Designing a minibinder against TcpC

The target was the conjugative transposon protein TcpC from Robinsoniella sp. RHS.

Target sequence: MEYALKADQPDASTMVTDETSSKEIYSFLETFFKFMATGTTEELRYYTKSEVESLKGIYEFIRLDNVAIYQEKEGYQVFTDVWMQDVSTKAEILMQTSVTLVREQDRYVVSEINYGNGGIK

Starting binder sequence: MREVELNVKFKDSEVRVKVRYEEEGDRIIFYVKSSNARLVFKYPDVELDPEAFLSNPEFLETVKKVLEALR

Folding the sequences together gives this model.
Amino acid sequence: MEYALKADQPDASTMVTDETSSKEIYSFLETFFKFMATGTTEELRYYTKSEVESLKGIYEFIRLDNVAIYQEKEGYQVFTDVWMQDVSTKAEILMQTSVTLVREQDRYVVSEINYGNGGIK
Amino acid sequence: MREVELNVKFKDSEVRVKVRYEEEGDRIIFYVKSSNARLVFKYPDVELDPEAFLSNPEFLETVKKVLEALR
């Protein structure tokens, strides 16, 4: 515990286990982080309510690990390890990430992203 | 296994980070921790002197870029 901070997890009873919802959310997040890594800030604006600047090709998206999805009143809280590769150094970078999703107009939108405050590991 | 503290300077602020490293096969893994971020940097197929690398300007700039992007 002392070597890795773990945020308090939401109640396990709110965990999303539905296969359809989980696959939709996972697919959305993969697309979102791919655009965060290599897309433009304007392209990201389609997926987010918050002001998130694109990384403009400084990183390439590798994968999501340890995705945990929790149901909330107005959407979802997702914890995940996001792996990116720094294009210039080839370093693989883990970002422990918490994402708040809301559902608007039959699509998912990111309303908040936080780093380091929600790692499950 | 050593933990080193670094100050990462931004235009209007400083962020203190703690860095430690370990060796894993052909990789050196740097664990970087700040008050609002926890990052892991894996450097593939590079033979590094990790102690010297902690002072490397390119590494420090990489850490700064990631922390800045995550703000």

All structures and outcomes here are computed predictions, untested by experiment.

The first mutant carried A37V in a binder loop, F41R in strand 4 and L70W in helix 2. The starting design, the first incumbent, had no reliable pose from which to read contacts. Against the target, these substitutions made for a worse predicted binder. The mutant also lacked a reliable pose, leaving the cause unknown.

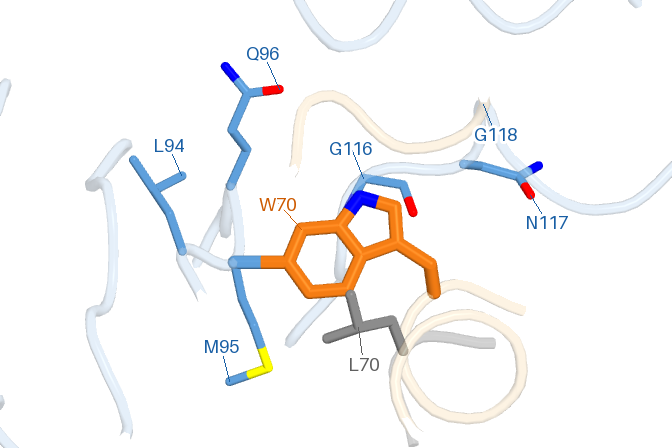
L70W near target L94, M95 and Q96, with the old binder laid onto the new pose (old side chain gray, new orange, target residues blue). Here and below, any dashes link polar atoms that lie close in one sampled model; only those that persist from model to model count as bonds in the text.

The next mutant combined F41A, K42Q and Y43W in strand 4 with L70I in helix 2, all without known contacts. Their effect on binding was evaluated, and the prediction was unfavorable. Again, no dependable pose emerged to explain it.

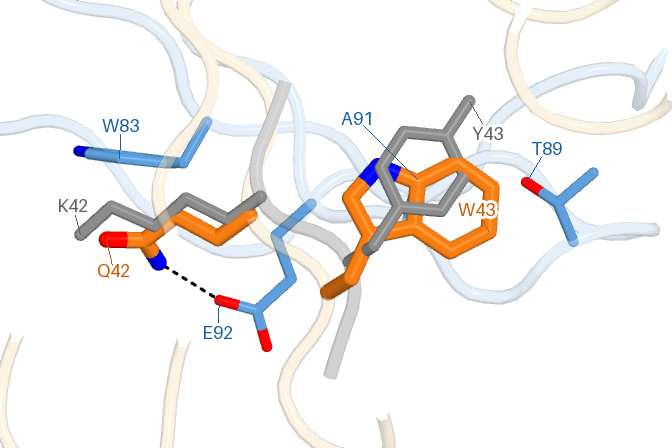
K42Q and Y43W with target W83, T89, A91 and E92.

F41N in strand 4 was then tried with E58L and K65T in helix 2. Swapping these in was predicted to weaken binding. The pose remained uncertain, and the starting design stayed the incumbent.

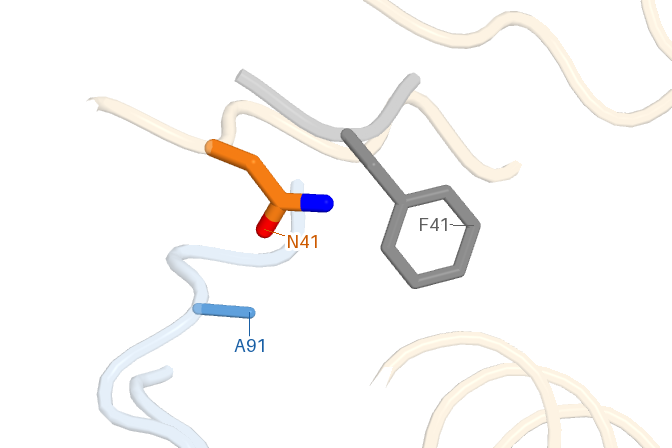
F41N near target A91, with the old binder laid onto the new pose.

K42I and Y43W in strand 4 came next, with R71Q at the binder's C terminus, again at positions without known partners. Against the target, they made for a better predicted binder, which became the incumbent. A credible pose appeared: I42 packed against target W83 and formed a backbone hydrogen bond with target E92, W43 lay against target T89 and A91, and Q71 made no lasting contact. Isoleucine favors strands and suits an aromatic neighbor, so it may have helped pair the two proteins' strands. Y43W had not sufficed in its earlier combination.

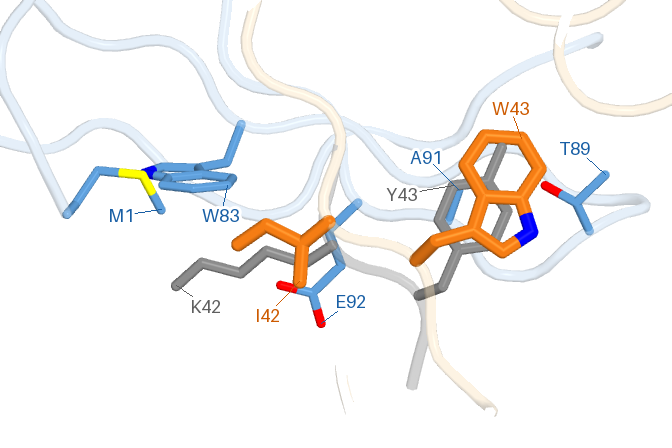
K42I and Y43W with target M1, W83, T89, A91 and E92.

The following mutant carried E22D, I42N and P44L. Binder E22, in strand 2, had no stable partner, I42 held target W83 and E92, and P44 rested on target K90. The predicted effect on binding was strongly unfavorable. The pose became unreliable, plausibly because polar asparagine was a poor replacement beside the tryptophan ring, although the other substitutions may have contributed.

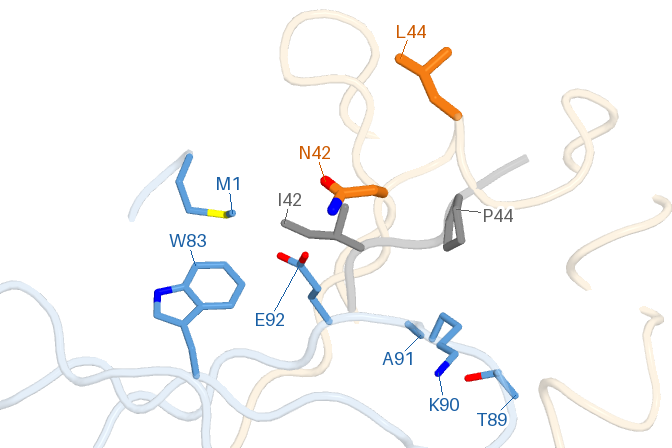
I42N and P44L near target W83, K90 and E92, with the mutant laid onto the earlier pose.

S34T, V40I, F41M and A69V were tried together. Binder S34 had no regular contact, V40 packed and paired backbones with target L94, F41 lay on target I93, and A69 touched target L55. Swapping them in gave a stronger predicted binder, and all were kept. T34 stayed free, I40 preserved the L94 contacts, and M41 only grazed target E92 and I93. V69 now reached target Y59 and Y115 as well as L55. Fuller hydrophobic packing there may have outweighed the contacts lost by binder R38, L39 and L70.

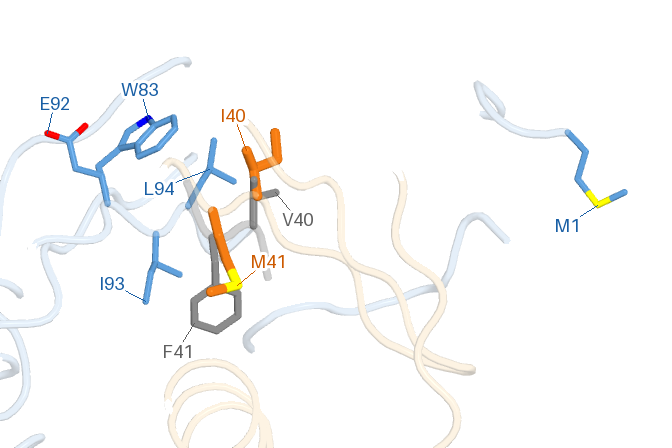
V40I and F41M with target W83, E92, I93 and L94.

Next came E14T, S35K and T62R. Binder E14 and S35 had no steady partners, while T62, in helix 2, brushed target D86, T89 and I93. Against the target, predicted binding was essentially unchanged, and the incumbent stood. K35 touched target K121, and R62 formed a salt bridge with target D86 and a hydrogen bond with target S88. Binder K65 lost its own bridge to D86, so one charge pair may simply have replaced another.

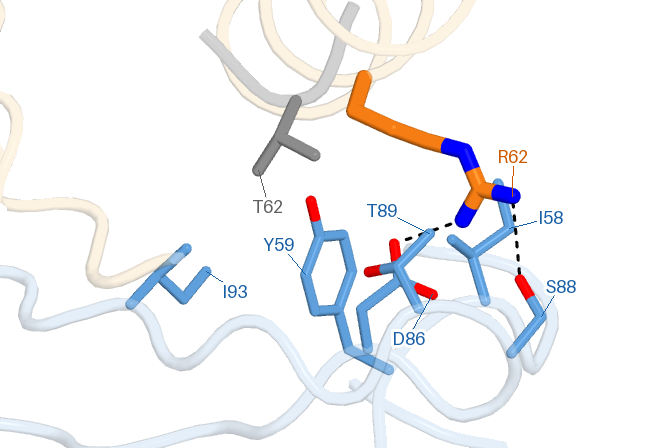
T62R with target D86, S88, T89 and I93.

K33Q, A37N and L39K altered binder residues that lightly touched the target: K33 at I120 and K121, A37 at G116, and L39 at L94. The predicted effect on binding was unfavorable. The binder shifted, with K39 contacting target Y3 and G116, and binder M41 taking over from I40 the backbone bond to target L94. Binder I42 left target W83. The altered strand pairing probably cost more than the new contacts returned.

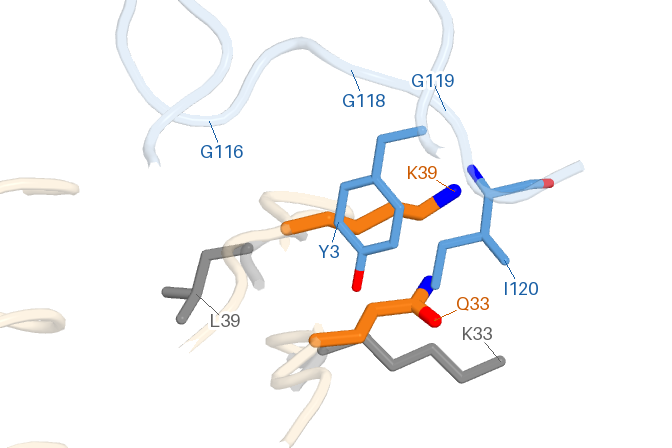
L39K and K33Q near target Y3, G116 and I120, with the old binder laid onto the new pose.

K33Q was then paired with T62N, replacing slight contacts around target I120 and D86, respectively. Swapping in the pair was predicted to leave a far weaker binder. Q33 packed against target I120 and N62 hydrogen-bonded to target D86, which did not explain the decline.

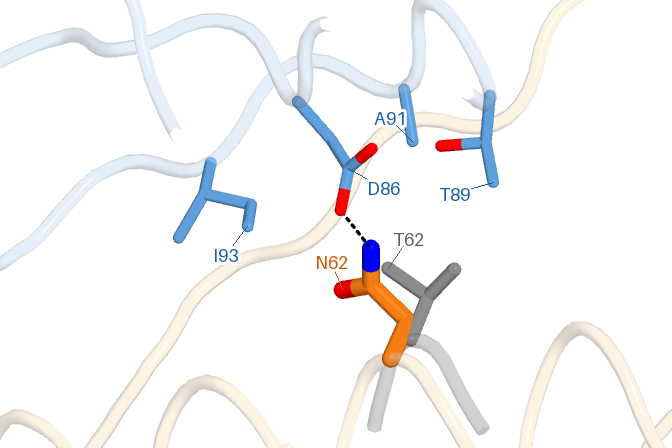
T62N with target D86, T89, A91 and I93.

Another mutant carried M41E, E58A and L70V. Binder M41 had skimmed target E92 and I93, E58 had rested on target T89, and L70 on target Y115. Against the target, these made for a much worse predicted binder, with no trustworthy pose. A carboxylate near acidic E92 and nonpolar I93 was a likely liability, as were the shortened helix side chains.

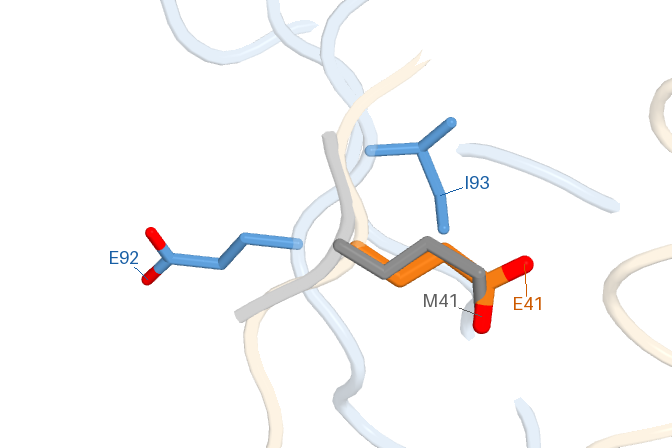
M41E with target E92 and I93.

P44A and T62S trimmed the binder proline lying on target K90 and the threonine near target D86. Their effect on binding was predicted to be neutral, and neither was kept. A44 lost its contact, while S62 hydrogen-bonded to D86 and binder M41 settled onto target I93. These small changes may have canceled out.

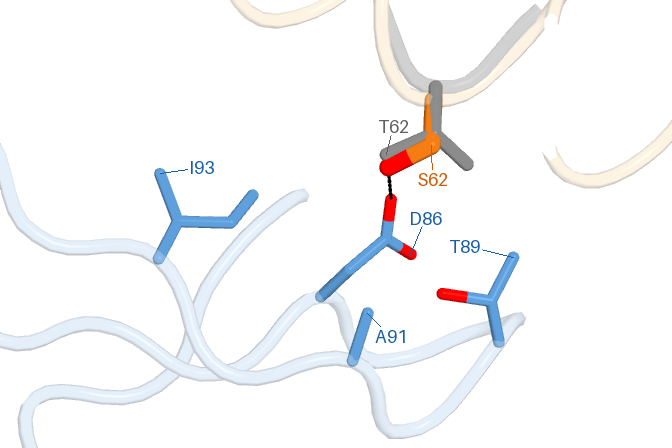
T62S with target D86, T89, A91 and I93.

S35K and T62R were next combined with A37V. Binder S35 had been free, A37 had grazed target G116, and T62 had brushed target D86, T89 and I93. Swapping these in gave a stronger predicted binder and a new incumbent. R62 again engaged target D86 and S88, V37 lightly touched target Y115 and G116, and K35 had no lasting partner. The pose shifted, bringing binder I29 and Y31 onto target M1 and E2. Since the earlier version with E14T had been neutral, either adding valine or retaining E14 apparently mattered.

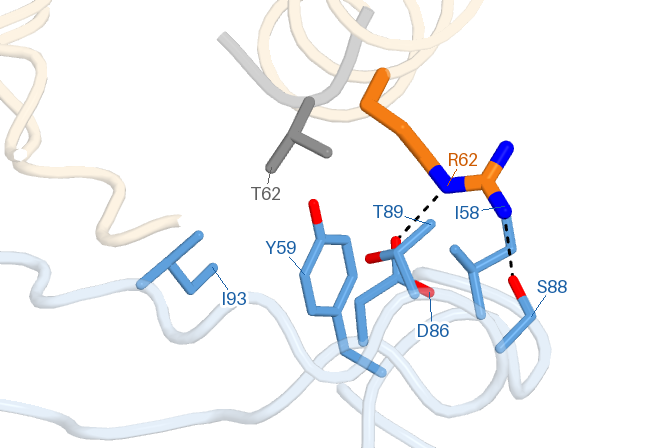
T62R with target I58, Y59, D86 and S88.

R20A, E24R and M41S followed. Binder R20 had formed a salt bridge with target E2, E24 had grazed target M1, and M41 had packed against target I93. The predicted effect on binding was unfavorable. A20 and R24 made no steady contacts, S41 scarcely reached I93, and binder I29 and Y31 released the target's N terminus. Losing both a charge pair and hydrophobic packing was the likely cause.

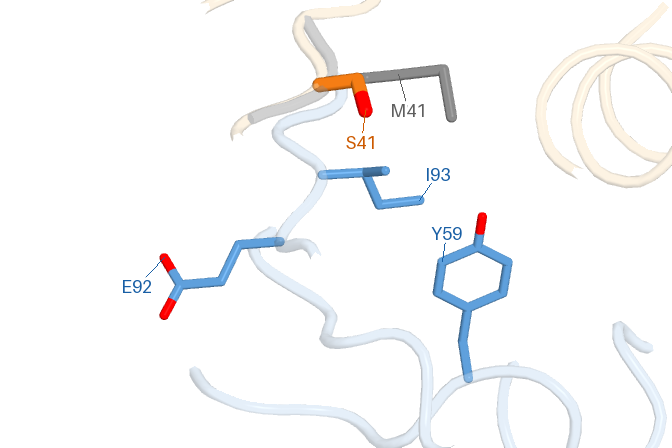
M41S with target Y59, E92 and I93.

The next mutant carried V37I, P44S, R62E and L70I. On the target, V37 had skimmed Y115 and G116, P44 had covered K90 and A91, R62 had held D86 and S88, and L70 had met M95 and Y115. Swapping these in was predicted to weaken binding. I70 kept its partners, but S44 lost contact and the pose moved. E62 hydrogen-bonded to target Y59 and T89, yet sat close to target D86, where like charges probably repelled.

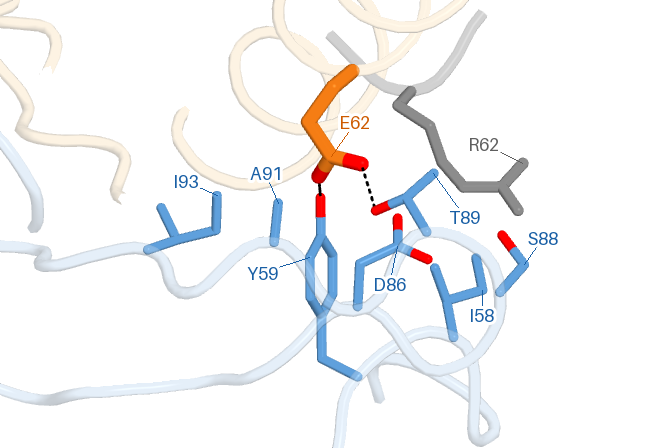
R62E with target Y59, D86, S88 and T89.

K35L, N36H, L39V and L70A were tried next. Binder K35 had been free, N36 had grazed target Y115, G116 and K121, L39 had brushed target L94, and L70 had packed against target M95 and Y115. Against the target, they made for a worse predicted binder. H36 and V39 touched only lightly, A70 no longer reached M95, and the shifted binder lost contacts with target M1 and E2. Alanine may have been too small for this hydrophobic patch.

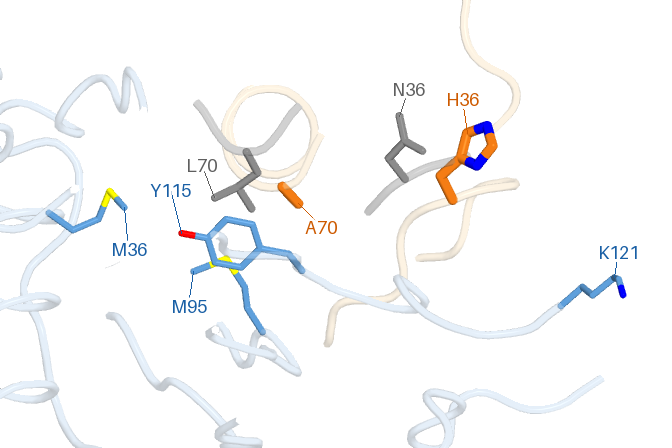
N36H and L70A with target M36, M95, Y115 and K121.

K9P and V66L replaced a strand 1 lysine with no steady contact and a helix 2 valine resting on target Y59. The predicted effect on binding was favorable, and both were kept. P9 stayed clear of the target, while L66 spanned target Y59 and I93. Leucine's longer reach and preference for helices plausibly helped, even though binder K65 now lay near the like-charged target K56.

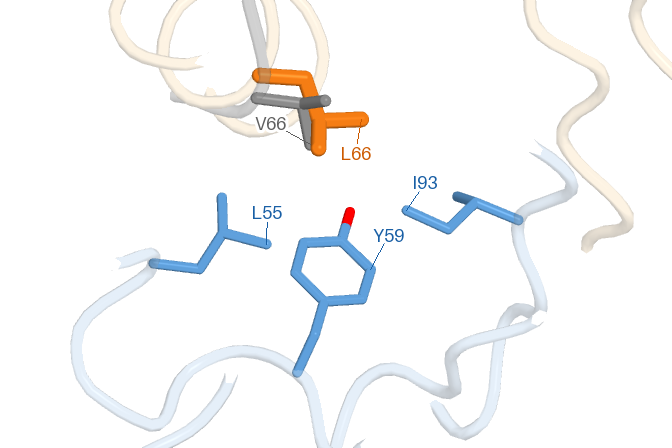
V66L with target L55, Y59 and I93.

This mutant was the best overall, with a confidently modelled interface and far better predicted binding than the start.

Final binder sequence: MREVELNVPFKDSEVRVKVRYEEEGDRIIFYVKTKNVRLIMIWPDVELDPEAFLSNPEFLERVKKLLEVLQ

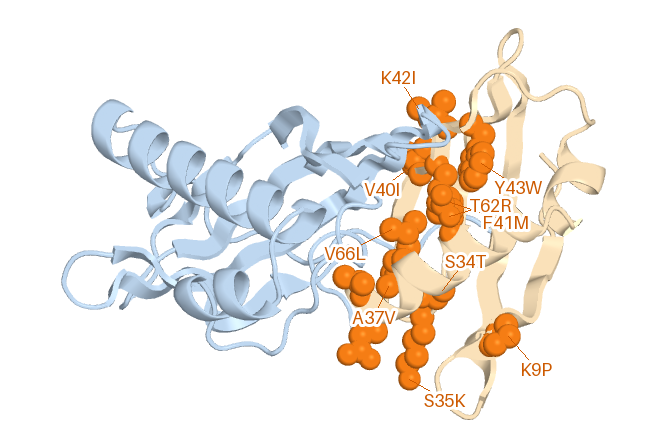
The final complex, with the target pale blue, the binder pale orange and side chains that differ from the start as orange spheres.

The predictions favored a binder that paired backbones with the target, through binder positions 40 and 42 at target L94 and E92, and positions 36 and 38 at target G116 and Y115. Along strand 4 they favored nonpolar side chains: I40 on target L94, M41 on I93, I42 on W83, and W43 and P44 over T89 to A91. Helix 2 did best with L66, V69 and L70 covering target L55, Y59, I93, M95 and Y115, and with R62 facing target D86 and S88.

The predictions disfavored mutants with polar residues at binder position 41, asparagine at 42, a negative charge beside target D86, or a smaller side chain at 70. Because substitutions always came in groups, these preferences remain inferences.